# An antibody interface on a Daphnia CUB domain

A leucine on a loop of the target, a CUB domain-containing protein from Daphnia, lies where the heavy chain (HC) and light chain (LC) of an antibody Fv meet. All complexes described here are predicted, and effects on binding come from computed assessments of their interfaces, not from measurement.

Target sequence: MDTPIVPCNVTGVNCGSCKNVTDDGGTIESPHFPEPYDSNLNCLYTINAPYEKKIKLSFTEFKVEKCCDFITVFDELANLIQSSLNGSDTPMAVTSPSNQMTIKFTSNVDNITRFDPPAGPATRWQATYTFM

Starting design: VH: QVQLQESGPGLVKPSETLSLTCTVSGYSIYSRSAWNWIRQPFGKGLEWMGYIRYHGQPNFNPSLKNRVTISRDTSKNQFSLKLSSVTAADTAVYYCARGAAEGTFAYWGQGTTVTVSS VL: DIQMTQSPSSLSASVGDRVTITCRASQDIEIALNWYQQKPGKAPKLLIYYAFFLASGVPSRFSGSGSGTDYTFTISSLQPEDIATYFCQQREKNLWTFGGGTKLEIK

Numbering is sequential along each chain, and residues without an HC or LC prefix belong to the target. The leucine, L77, initially touches HC A34, HC Y51, LC R91 and LC W96. Each mutant is made from, and compared with, the current lead, at first the starting design.

## CDR-H1 and the contacts around L44 and L77

The first mutant combines HC R32E and LC R91A. HC R32 in CDR-H1 rests against I5, N99 and Q100 and hydrogen-bonds to the A49 backbone, while LC R91 in CDR-L3 bonds to N79 and the backbone of L77 and A78. The pair comes out behind in the prediction and has no reliable pose. Lost hydrogen bonds may be responsible, though neither substitution can be singled out.

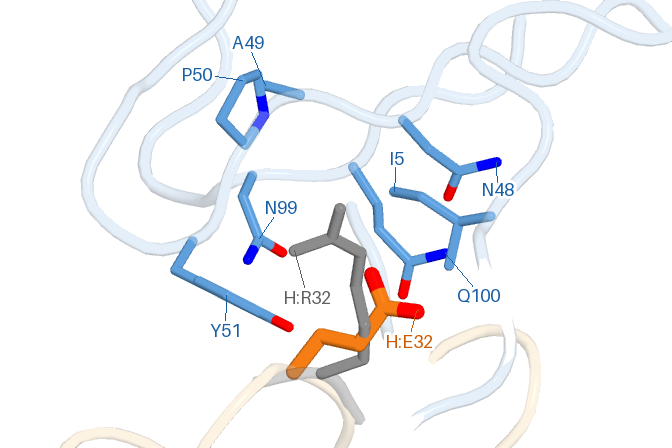
HC R32E is overlaid on the earlier pose near I5, A49 and N99, with the old side chain gray, the new one orange and target residues blue. In every panel, a dashed line is a polar contact in that particular model; a bond that most other predictions lack is treated as absent in the text.

HC Y27R replaces a CDR-H1 tyrosine that only grazes M1, D2 and I5. The calculation disfavors it and cannot place the antibody confidently. Such faint contacts explain little, but the ring may support its own loop.

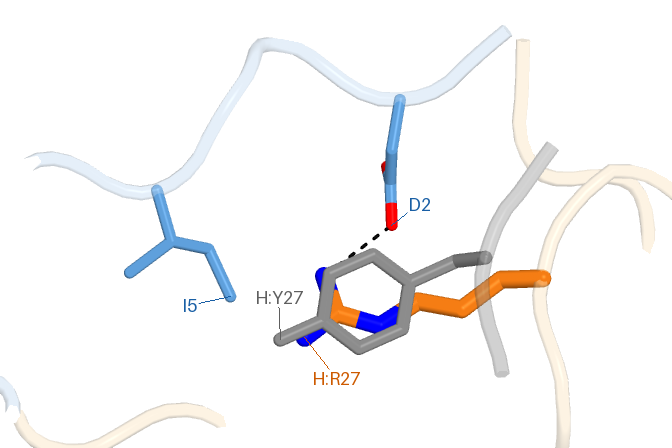
HC Y27R is shown beside D2 and I5.

LC Y49R alters a framework tyrosine lying against L44. The mutant is a poorer predicted binder, with no settled orientation. A charged group is probably a poor partner for this strand leucine.

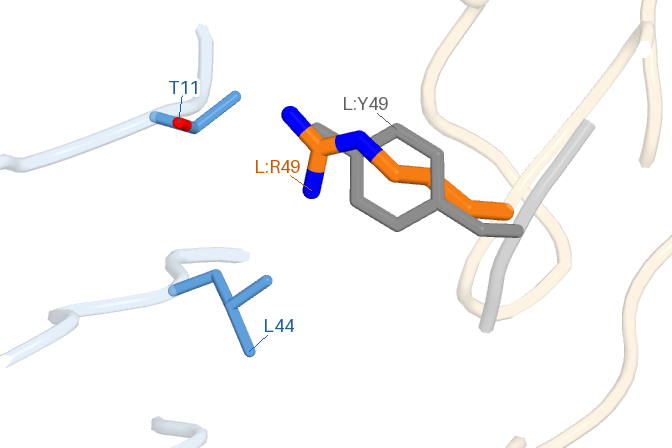
LC Y49R is shown with T11 and L44.

In CDR-H2, HC Y51D exchanges a ring that touches L77 for a short acid. It comes out behind, and its modelled placement is uncertain. Burying a carboxylate beside leucine would plausibly be costly.

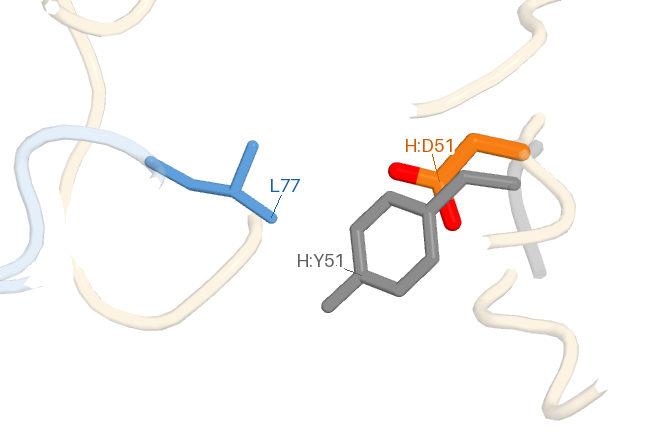
HC Y51D is shown next to L77.

HC G26F and HC A34I together enlarge a CDR-H1 glycine that skims M1 and T3 and an alanine that meets L77. This mutant is disfavored by the calculation, which finds no dependable pose. Isoleucine might crowd L77, but the phenylalanine could also be at fault.

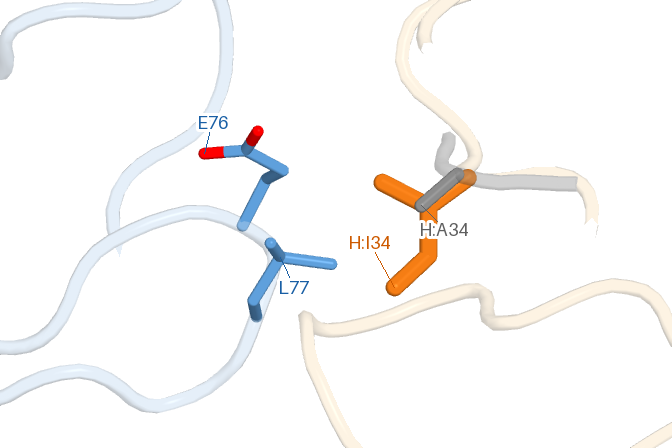
HC A34I is overlaid on the earlier pose beside E76 and L77.

## CDR-H3 and the edges of the site

HC G103P changes a CDR-H3 glycine in marginal contact with L77 and A78. The mutant is a better predicted binder and becomes the current lead. The proline makes no persistent contact, but LC E30 now hydrogen-bonds to S84 and LC Y50 reaches T102, while LC R91 loses its bond to the A78 backbone. The benefit may be indirect, arising from a stiffer loop.

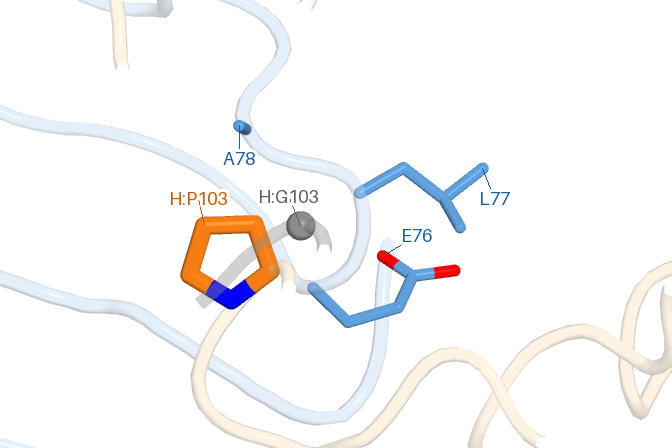
HC G103P is shown with E76, L77 and A78.

HC G26K and LC I31E place charges at positions with no consistent target contact in the current lead. They come out ahead in the prediction, and both are carried forward. LC E31 in CDR-L1 forms a salt bridge with K104, whereas HC K26 merely brushes M1 and D2. LC Y50 also meets K104, and the LC N94 backbone bonds to N79. The salt bridge is the likeliest explanation, although no mutant isolates it.

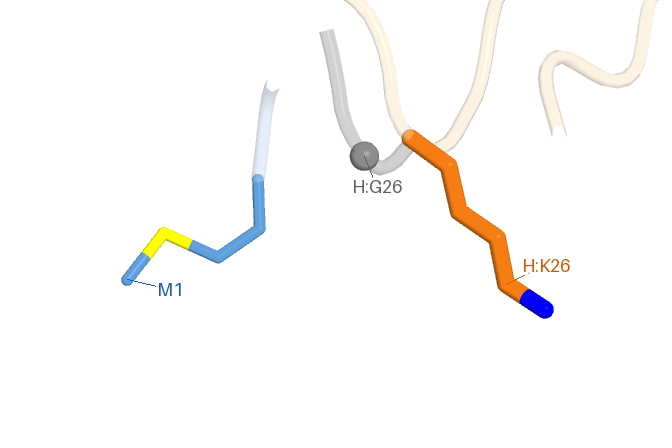
HC G26K is shown near M1.

HC R32Y is paired with HC A101R. HC R32 touches I5 and N48 and hydrogen-bonds to A49 and N99, while HC A101 in CDR-H3 lies against E76, their backbones bonded. The mutant falls far behind in the prediction, leaving no trustworthy pose. Tyrosine may fail to replace the arginine's bonds, or the new arginine may lack room despite the nearby acid.

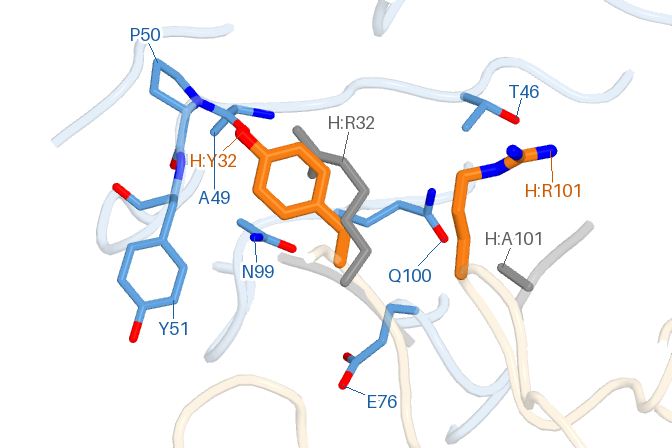
HC A101R and HC R32Y are overlaid on the earlier pose near A49, E76 and N99.

## The N99 loop, the L77 backbone and the L44 strand

HC Y54F and LC R91G are made together. HC Y54 in CDR-H2 covers S98 and N99 and bonds to the N99 backbone, while LC R91 lies along L77 and A78 and bonds to the L77 backbone. The result is a poorer predicted binder. Phenylalanine meets the target's Y51 and N99 without a hydrogen bond, and glycine scarcely reaches the target. LC E30 gains a bond to S83, but HC R32 releases the N99 backbone and LC Y50 leaves K104. Lost backbone bonds at either site could account for the decline.

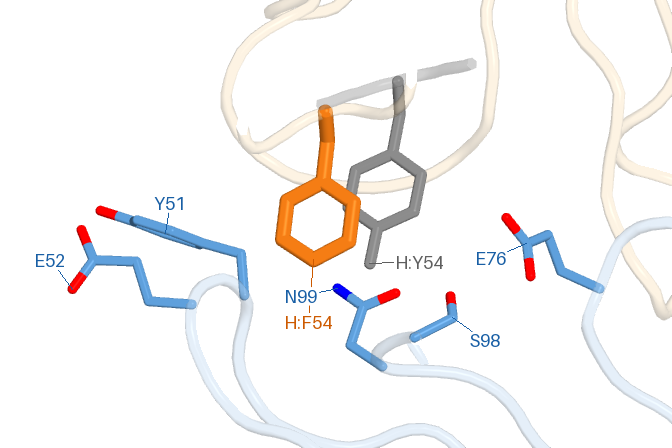
HC Y54F is shown with the target's Y51, S98 and N99.

LC R91N alone shortens the same arginine beside L77 and A78. The calculation favors it, and it joins the current lead. Asparagine keeps the bond to the L77 backbone, although the arginine's packing and the contact of LC Y50 with K104 disappear. A compact, neutral donor may supply this bond at less cost than a long, charged one.

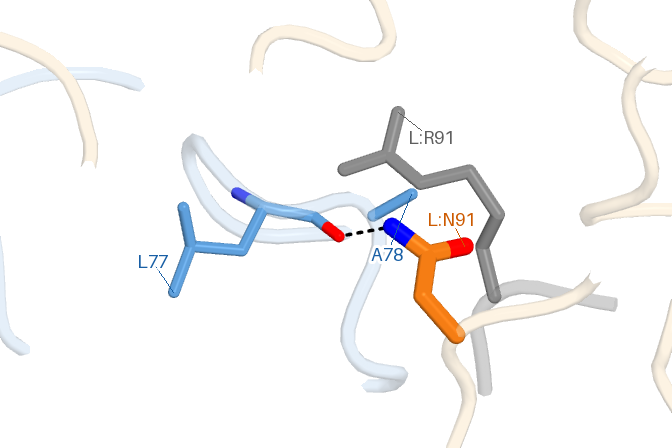
LC R91N is shown beside L77 and A78.

LC F53T replaces the CDR-L2 ring spanning T11, N42, C43 and L44. This is a far poorer predicted binder, for which no convincing pose emerges. Threonine is probably too small to cover that strand surface.

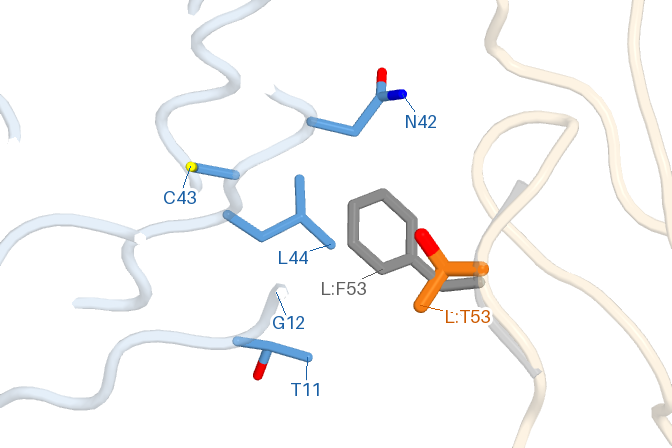
LC F53T is overlaid on the earlier pose near T11, N42, C43 and L44.

HC Y54R changes the tyrosine that now contacts the target's Y51, S98 and N99 and bonds to the N99 backbone. It is strongly disfavored by the calculation. Arginine retains only the Y51 contact, and HC S31 and HC R32 also lose their bonds to N99, although LC N91 gains contact with A78. The tyrosine thus appears to organize the network around N99.

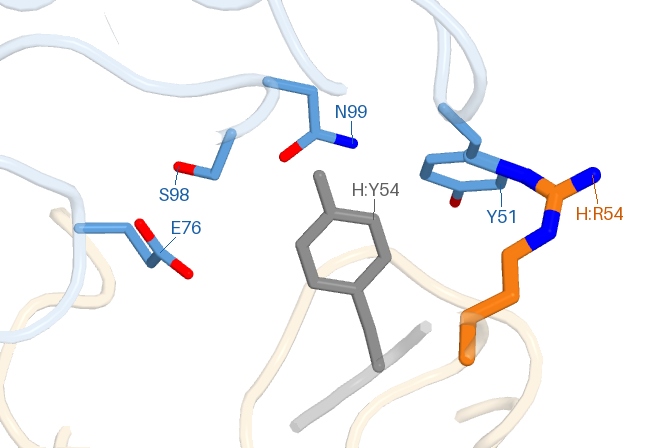
HC Y54R is shown with the target's Y51, S98 and N99.

## Contacts near F74, L77 and the amino terminus

LC A32S adds a hydroxyl to a CDR-L1 alanine resting on F74. The prediction is essentially unchanged, so the current lead stands. Serine bonds to the A78 backbone instead, and HC A101 gains contact with L77, suggesting an even trade.

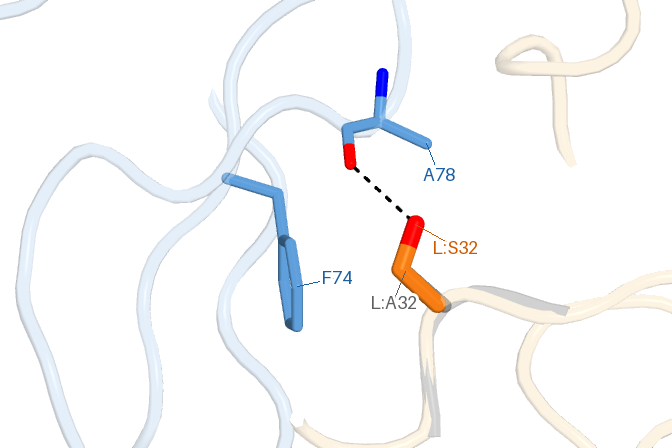
LC A32S is shown with F74 and A78.

HC S28T modifies a CDR-H1 serine that only just reaches D2. It comes out level and is not retained. Threonine lies against D2 and hydrogen-bonds to it through backbone and side chain, but contacts with a presumably mobile terminus may be worth little.

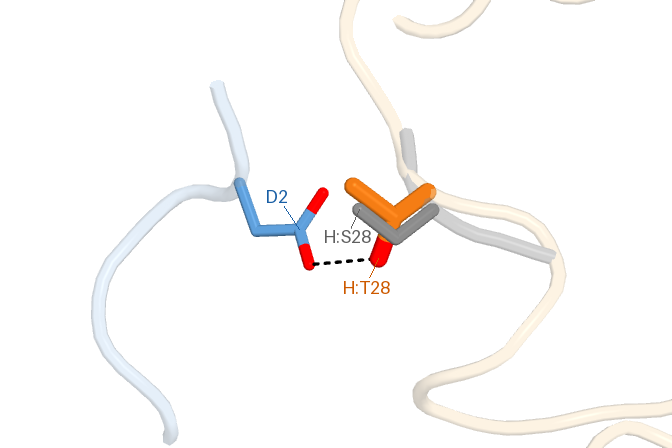
HC S28T is shown beside D2.

HC Y51T puts a small, neutral residue in place of the ring against L77. The calculation shows no clear preference, and the tyrosine stays. Threonine hardly contacts L77, which suggests that aspartate suffers here more from its charge than from the missing ring.

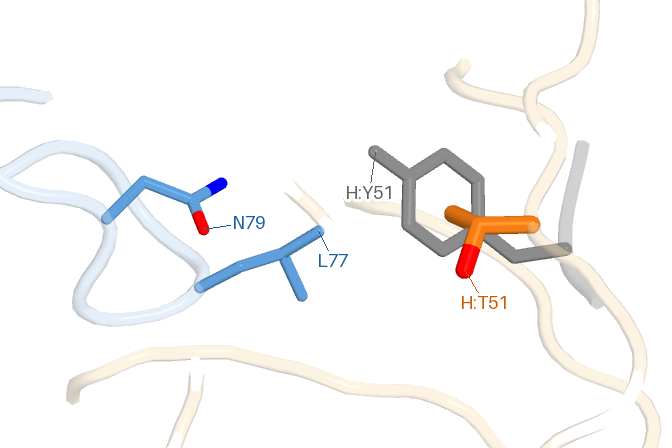
HC Y51T is shown with L77 and N79.

HC R32I and LC F53H alter the arginine bonded to A49 and N99 and the ring covering T11, N42, C43 and L44. The mutant comes out far behind in the prediction. Isoleucine touches E76, N99 and Q100 without hydrogen bonds, histidine keeps only T11 and L44, and LC E31 adds packing against K104. Both lost bonds and reduced coverage may contribute.

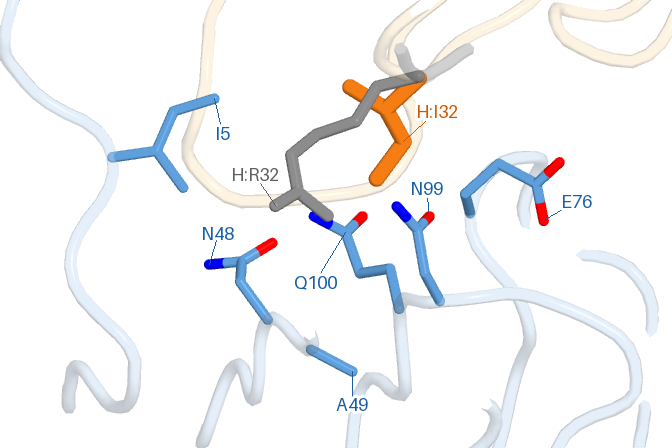
HC R32I is shown with I5, A49, E76, N99 and Q100.

HC S28N lengthens the serine at the fringe of D2. Predicted binding is about the same, and the substitution is not kept. Asparagine has no lasting contact, while HC E102 gains a hydrogen bond to T11 and HC R32 loses one to N99. These shifts may offset each other.

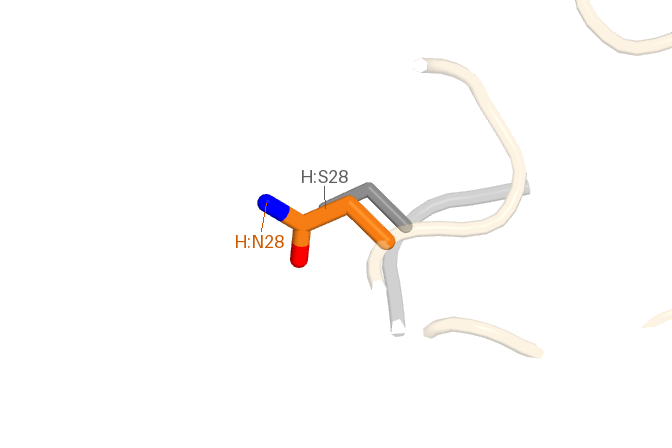
HC S28N is shown with no target residue close enough to be drawn.

## The interface as a whole

The best design carries HC G26K, HC G103P, LC I31E and LC R91N. It is a far better predicted binder than the starting design, although its modelled interface is only moderately certain.

Final design: VH: QVQLQESGPGLVKPSETLSLTCTVSKYSIYSRSAWNWIRQPFGKGLEWMGYIRYHGQPNFNPSLKNRVTISRDTSKNQFSLKLSSVTAADTAVYYCARGAAEPTFAYWGQGTTVTVSS VL: DIQMTQSPSSLSASVGDRVTITCRASQDIEEALNWYQQKPGKAPKLLIYYAFFLASGVPSRFSGSGSGTDYTFTISSLQPEDIATYFCQQNEKNLWTFGGGTKLEIK

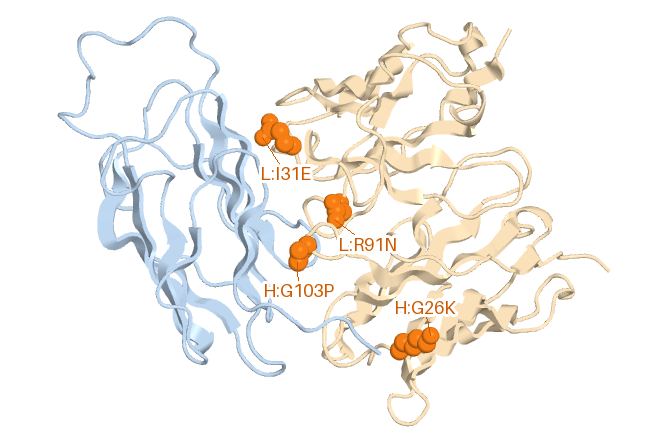
The final complex is shown with the target pale blue, the binder pale orange and side chains that differ from the start as orange spheres.

The predictions favor a binder that surrounds L77 while holding the surfaces on either side. The clearest preferences are tyrosine at HC 54, bonded to the N99 backbone, and aromatic rings at LC 49 and LC 53 over L44. Arginine at HC 32 also appears important, though it is only ever replaced alongside another substitution. Near L77, the calculation prefers a compact, neutral hydrogen-bond donor at LC 91 and proline at HC 103. Glutamate at LC 31, facing K104, is favored in combination with lysine at HC 26.

The predictions argue against aspartate at HC 51, arginine in place of the tyrosines at HC 27, HC 54 and LC 49, and a small side chain at LC 53. Added bulk at HC 34 or HC 101 is suspect, but untested alone. HC 28 and LC 32 tolerate small polar residues, yet extra hydrogen bonds there bring no predicted gain.